# Mutational analysis of a nanobody designed against a Cyclonatronum CheY-like protein

Target, a CheY chemotaxis protein or CheY-like receiver domain from Cyclonatronum: MRFEVLVIDDDQITLMLHKTLVSRAGLHNDAKKFLNGKLALDHIIENDADDIAYLALLDINMPVMDGWGFMDGYLAANLKSKLYVVMITSSVDNPDRERAESYPMVIDYFTKPVVKEQVAKLSEHEAIKPLLSA

Starting nanobody: QVQLVESGGGLVQAGGSLRLSCAASGFTSPIHHAAWYRQAPGKEREWVAAIIVDNGNTKYADSVKGRFTISRDNAKNTVYLQMNSLKPEDTAVYYCYVVAKTGYWGQGTQVTVSA

Computed backbone of the complex, before any changes:
Amino acid sequence: MRFEVLVIDDDQITLMLHKTLVSRAGLHNDAKKFLNGKLALDHIIENDADDIAYLALLDINMPVMDGWGFMDGYLAANLKSKLYVVMITSSVDNPDRERAESYPMVIDYFTKPVVKEQVAKLSEHEAIKPLLSA
Amino acid sequence: QVQLVESGGGLVQAGGSLRLSCAASGFTSPIHHAAWYRQAPGKEREWVAAIIVDNGNTKYADSVKGRFTISRDNAKNTVYLQMNSLKPEDTAVYYCYVVAKTGYWGQGTQVTVSA
């Protein structure tokens, strides 16, 4: 099973910070950066296969296609790849959390600022741990 | 505001054809993806077909491949599902699903295929 980490946020500085956190947490050394949900979804669709899994660190509010649109687009396209999502938000408001819980691919929900310890704990998640073994 | 209006459902005999339409209005962002889902009584909603608007790529569930065709008319902002060689197993409520900035569901249209 091939494994890719996607960092998805409309802010370039945030993308670099999250990519660096993913590497320093030991989760992945080459996370791919995307400025909106559309670019990330296009990547997944173009490379769709039954032997790849994705972990997306996904911001909610973005232009062009937001985090909801990204997940909805994945579901609508009925892809062969596996997708796991950590939702990232600057808000503590419960409506976004409740909405996120209705998505089957969502495995966690982080508030900004994201810290290394949050990302490192993903390596112990039952869905992610098998993807890290060589 | 944003509305998806489905039409074209109805009663048809096995072997017949129907064309479903999903007219999108009130969108301020481009539509990126569209899909059709269906739900038979007592079953989970299942995916049927999808189209990626930018490149025109289509995908189909195995159960409908070769019989159903999804398409889009960009000028009318409308998504279609042409359903040919219909079987009683195709009986369901059919839902349009559209992704622009976020995702939107239609209210559904009933398709009934009699033996």

The target site combines helical residues, including Lys38, Asp42, Ile45, Asp72, Gly73 and Ala76, with a loop carrying Val64, Met65 and Asp66. The binder's CDR2 faces target Lys38 and Ile45, CDR1 reaches the loop, and CDR3 runs along target Asp66 and Asp72. Framework residues meet target Ala76.

Numbering is sequential along each chain, not by an antibody scheme, and residues are the binder's unless assigned to the target. Each candidate is built on and compared with the baseline, the best design so far. All structures and reported changes in binding are computational estimates, not measurements.

## H33M+Y97N+G103K

Relative to the baseline, H33M+Y97N+G103K is predicted to weaken association. In the baseline, His33 rests against target Leu41, while Tyr97 and the Gly103 backbone hydrogen-bond to target Asp72. Disturbing these bonds may be costly, but the candidate has no reliable pose to confirm this.

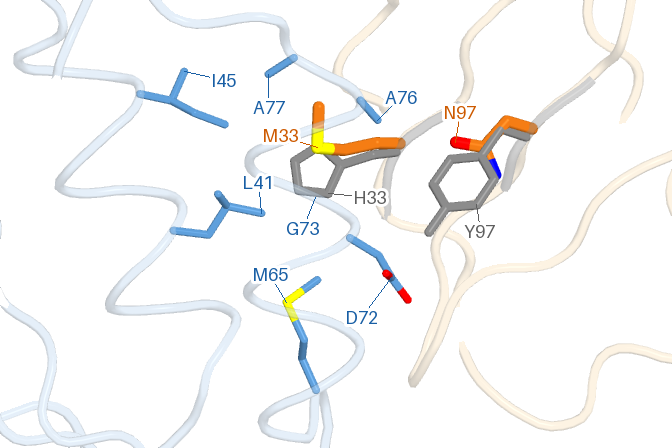
H33M and Y97N near target Leu41, Asp72 and Ala76, with old side chains gray, new ones orange and target residues blue. Each close-up shows one of several predicted models, with close polar atoms joined by dashes; the description keeps to bonds found in a majority of the models.

## H32I+D54I

After H32I+D54I, the binder is predicted to bind more loosely. Baseline His32 contacts target Lys38 and Met65 and hydrogen-bonds to the target Val64 backbone, while Asp54 forms a salt bridge with target Lys38. Isoleucine side chains can supply neither polar interaction, although the new geometry is uncertain.

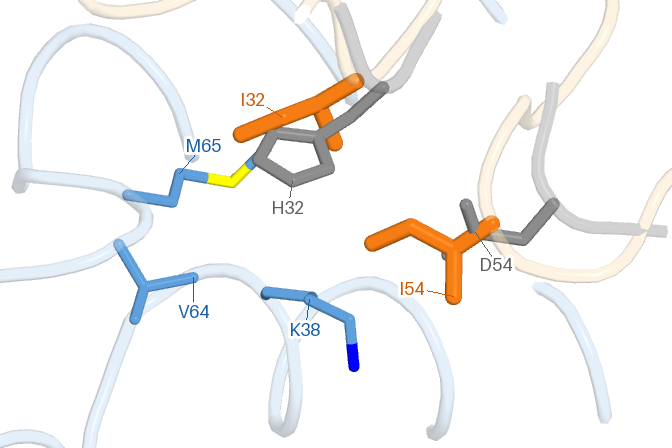
H32I and D54I with target Lys38, Val64 and Met65.

## H33I+N57K

With H33I+N57K, the binder is expected to bind much more tightly. Position 33 exchanges contact with target Leu41 for target Gly73, where the absence of a side chain may leave room for a compact hydrophobic partner. Neither Asn57 nor Lys57 makes a persistent contact. Lys59 gains a hydrogen bond to the target Ala77 backbone, while Tyr37 loses its hold on target Leu75 and Ala76. The mutations' contributions cannot be separated, and both enter the baseline.

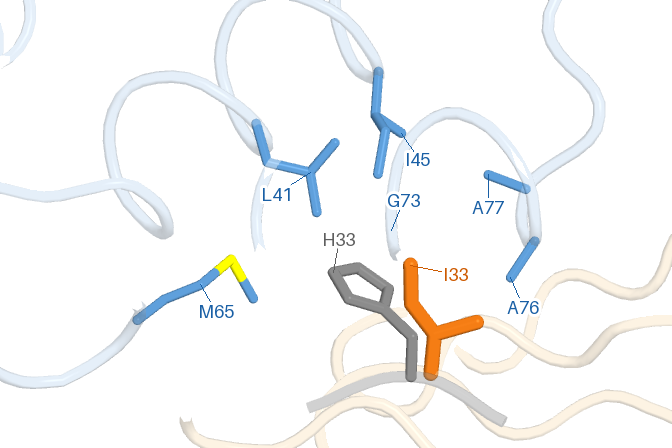
H33I with target Leu41, Gly73 and Ala76.

## A50P+Y97F+V99F

Relative to the new baseline, A50P+Y97F+V99F greatly weakens the predicted association. No dependable pose emerges. Phe97 lacks the hydroxyl that bonds to target Asp72, and Phe99 may be too large where valine fits against target Gly69, Asp72 and Gly73. Ala50 only grazes target Ala76, but proline could distort its strand.

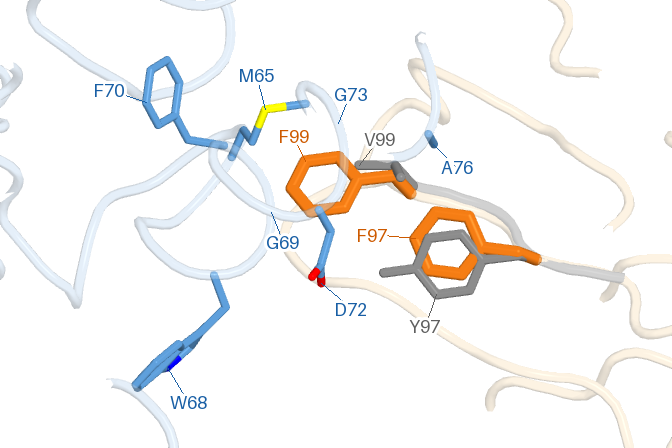
V99F and Y97F laid onto the baseline pose, near target Gly69, Asp72 and Gly73.

## V99Y+T102K+G103Y

After V99Y+T102K+G103Y, modelled binding is far looser. Thr102 makes only glancing contacts, but Val99 and Gly103 sit directly against the target helix at Asp72. Tyrosines could crowd this close approach, though the candidate cannot be placed reliably.

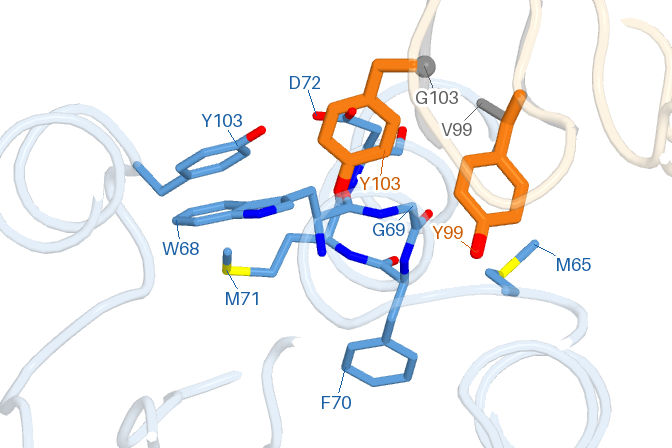
V99Y and G103Y superimposed on the baseline pose, near target Trp68, Gly69 and Asp72.

## S29Y+I33Y+K101N

With S29Y+I33Y+K101N, the binder is expected to bind much less tightly. In the baseline, Ser29 has no stable partner, Ile33 meets target Gly73, and Lys101 touches target Val64 and shares a backbone hydrogen bond with target Asp66. Tyrosine may overfill the space at position 33, but the new contacts are unresolved.

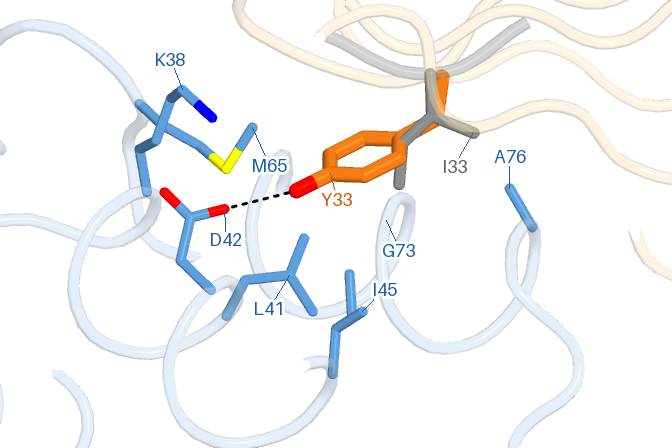
I33Y with target Leu41, Met65 and Gly73.

## I52V+Y97H+G103K

Relative to the baseline, I52V+Y97H+G103K is predicted to weaken association sharply. Val52 preserves the contact with target Ile45. Lys103 forms a salt bridge with target Asp72, but the hydrogen bonds from positions 97 and 103 to that residue disappear. So do the Ile33 contact and the hydrogen bonds of Lys59 and Lys101, suggesting that a new charge pair cannot offset a poorer overall fit.

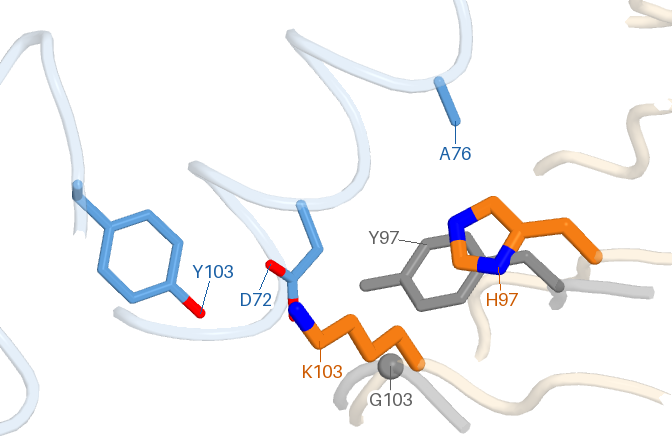
G103K and Y97H with target Asp72, Ala76 and Tyr103.

## A34M+K101Q+T102S

After A34M+K101Q+T102S, the binder is predicted to bind tighter. Gln101 keeps the backbone bond to target Asp66 but gives up target Val64. Position 102 remains peripheral, position 34 still lacks a lasting contact, and Val99 loses target Gly69. These contacts do not explain the gain. All three mutations carry forward.

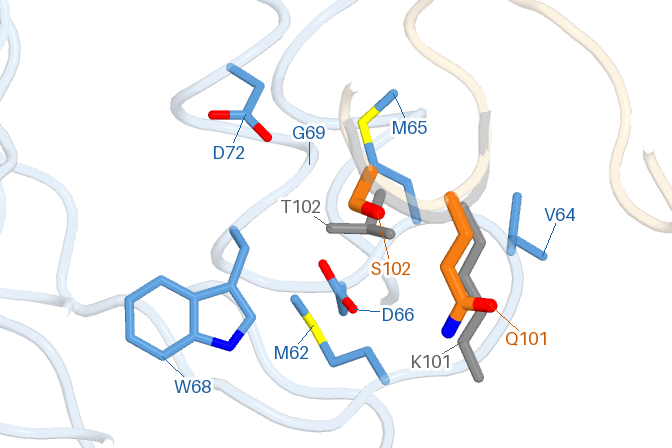
K101Q and T102S with target Val64, Asp66 and Gly69.

## H32E+V99F+S102K

With H32E+V99F+S102K, the binder is expected to bind far less tightly. The candidate, whose pose is uncertain, replaces the His32 ring lying against target Lys38 and Met65 and adds charge at the lightly engaged position 102. An aromatic residue at 99 may again crowd target Asp72 and Gly73.

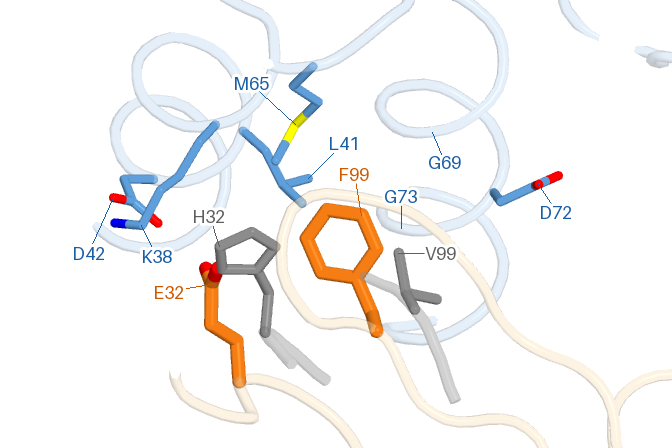
V99F and H32E with target Lys38, Met65, Asp72 and Gly73.

## H32Q+I33E+Q101E

Relative to the baseline, H32Q+I33E+Q101E greatly weakens the computed association. With no trustworthy pose, the explanation rests on baseline contacts. Gln32 removes the ring beside target Met65, Glu33 puts charge into a nonpolar contact at target Gly73, and Glu101 may repel target Asp66.

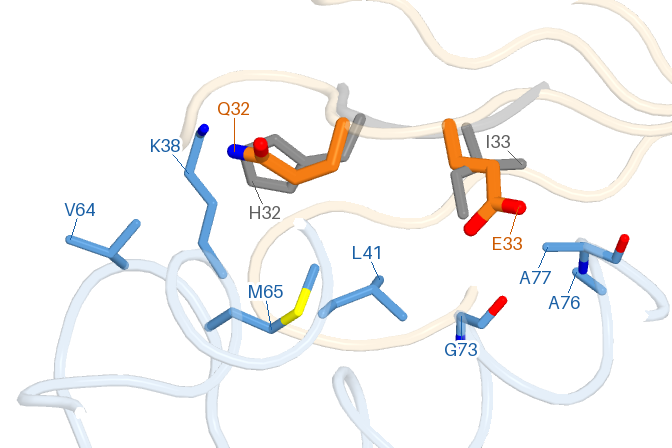
I33E and H32Q with target Lys38, Met65 and Gly73.

## D54F+S102L+G103P

After D54F+S102L+G103P, predicted binding is much looser. Phe54 cannot keep the salt bridge to target Lys38, and Pro103 lacks the backbone NH that glycine offers target Asp72. Ser102 has little contact to lose. Either polar loss could matter, but the new arrangement is undetermined.

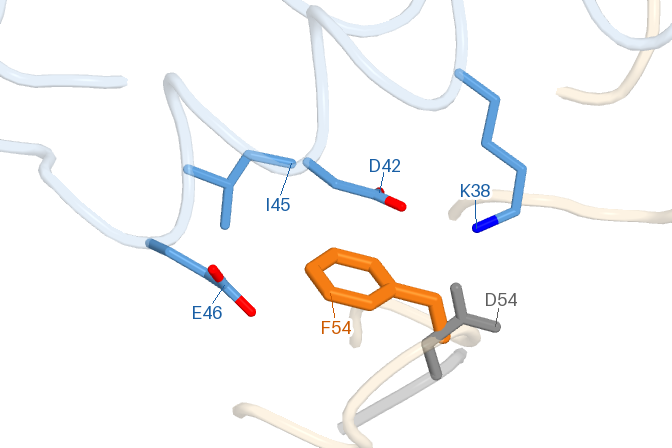
D54F with target Lys38, Asp42, Ile45 and Glu46.

## H32D+V99Y+Q101K

With H32D+V99Y+Q101K, the binder is expected to bind far less tightly. Asp32 removes the ring that rests on target Lys38 and Met65, and Tyr99 may be too bulky for valine's place against target Asp72 and Gly73. Lys101 restores a residue that, like glutamine, makes the backbone bond to target Asp66 in earlier baselines. How this candidate sits on the target is unclear, so the cause remains tentative.

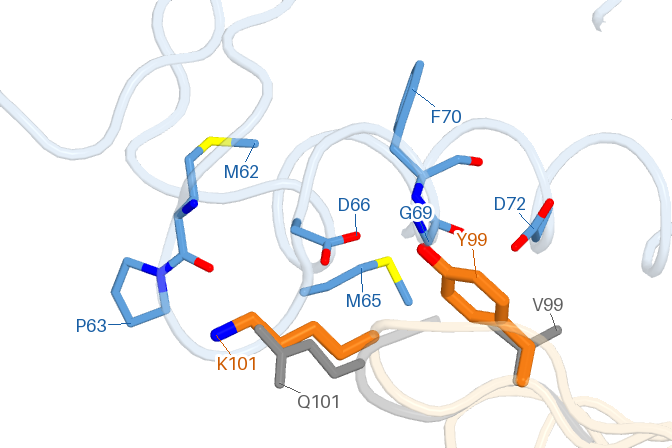
V99Y and Q101K overlaid on the baseline pose, near target Met65, Asp66, Gly69 and Asp72.

## A50I+G103R

Relative to the baseline, A50I+G103R greatly weakens the predicted association. Both mutations enlarge small residues, Ala50 near target Ala76 and Gly103 at target Asp72. The candidate has no well-defined pose, and crowding may outweigh any attraction between arginine and aspartate.

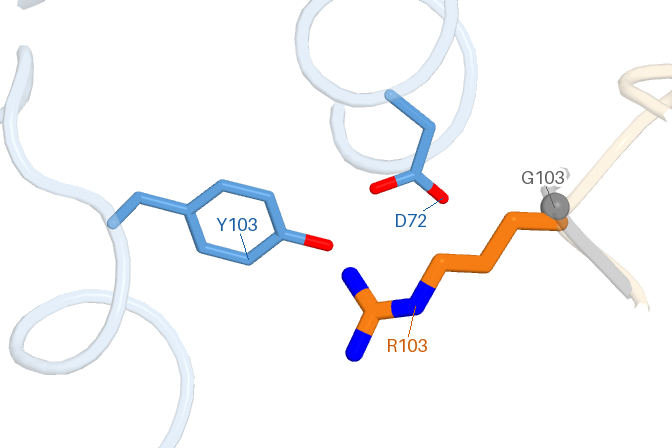
G103R laid onto the baseline pose, beside target Asp72 and Tyr103.

## S29Y+Q101K

After S29Y+Q101K, the binder is predicted to bind tighter. Tyr29 reaches target Val64, which serine does not engage. The restored Lys101 keeps its backbone bond and also lies against target Asp66, a suitable neighbor for a positive charge. Better coverage of this loop may outweigh the loss of contact between Ile52 and target Ile45. Both mutations are retained, and the result suggests that neither alone accounts for the weaker predictions of the earlier candidates that carry them.

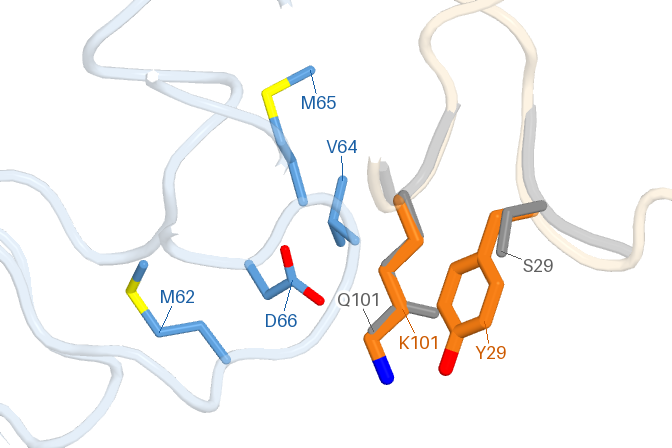
Q101K and S29Y with target Met62, Val64, Met65 and Asp66.

## H32Y+A100S+S102R

With H32Y+A100S+S102R, the binder is expected to bind more tightly. Where serine only brushes the surface, Arg102 lies against target Asp66 and Trp68 and forms a salt bridge with the aspartate, despite the nearby positive charge of target Arg99. Tyr32 preserves the contacts with target Lys38 and Met65, position 100 stays marginal, and Ile52 regains target Ile45. Arg102 is a plausible contributor, but is not tested alone. All three mutations join the baseline.

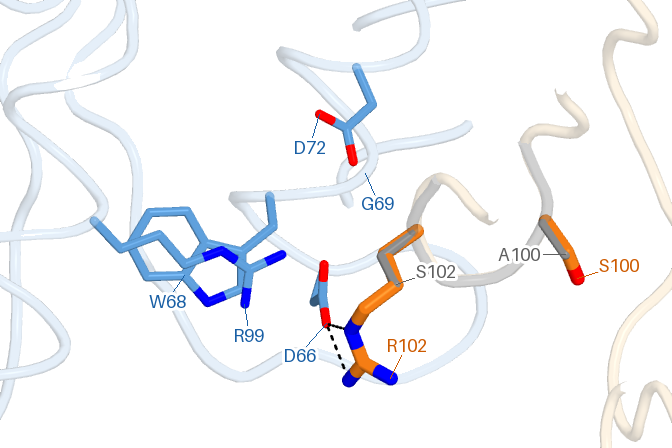
S102R and A100S with target Asp66, Trp68 and Arg99.

## Y29V+D54K+G103H

Relative to the baseline, Y29V+D54K+G103H sharply weakens the modelled association. Val29 still touches target Val64. Lys54 reverses the aspartate's relationships, pairing with target Asp42 while facing the like charge of target Lys38. His103 hydrogen-bonds to target Asp72, and Tyr32 gains contacts with target Leu41 and Asp42. However, Lys101 and Arg102 lose their close fit against target Asp66, and Arg102 leaves target Trp68, suggesting a costly shift of CDR3.

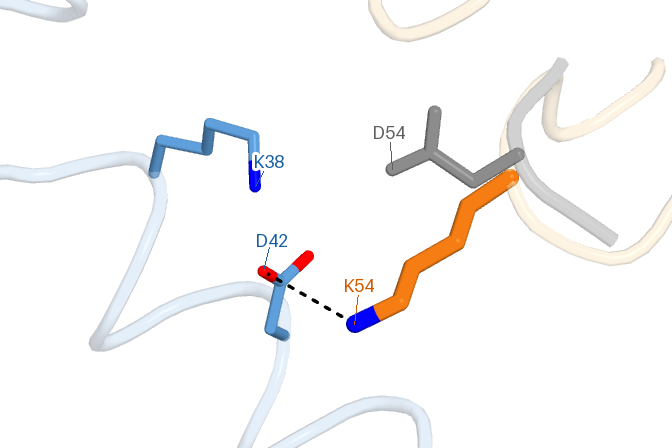
D54K with target Lys38 and Asp42.

## Final design and target preferences

The best design carries S29Y+H32Y+H33I+A34M+N57K+A100S+T102R. It has a confidently modelled interface and is predicted to bind much more tightly than the starting nanobody.

Final sequence: QVQLVESGGGLVQAGGSLRLSCAASGFTYPIYIMAWYRQAPGKEREWVAAIIVDNGKTKYADSVKGRFTISRDNAKNTVYLQMNSLKPEDTAVYYCYVVSKRGYWGQGTQVTVSA

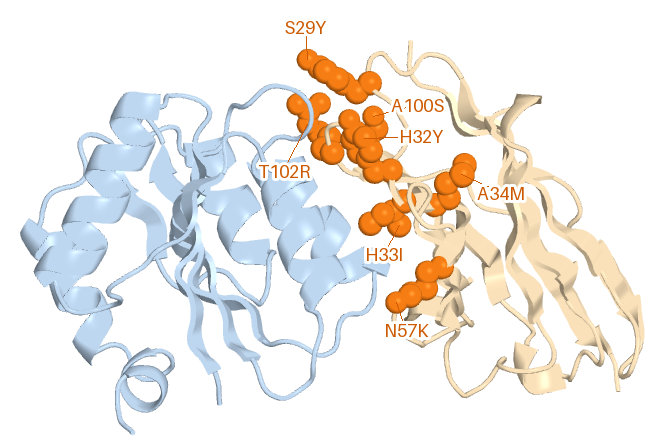
The final complex, with the target pale blue, the binder pale orange and side chains that differ from the start as orange spheres.

The predictions favor compact residues against the target helix at Asp72 and Gly73: hydrophobic Ile33 and Val99, and Gly103 with its backbone hydrogen bond. Aromatic Trp47 and Tyr97 cover target Ala76. Larger side chains suit the target loop, with Tyr29 and Tyr32 on target Val64 and Met65, and positive Lys101 and Arg102 at target Asp66. In CDR2, acidic Asp54 pairs with target Lys38, hydrophobic Ile52 meets target Ile45, and Lys59 bonds to the target Ala77 backbone.

The predictions disfavor aromatics at 99, tyrosine or glutamate at 33, and every tested replacement of Ala50, Asp54, Tyr97 or Gly103, even when a new salt bridge forms. Because all mutations occur in combination, these preferences are inferences about individual positions.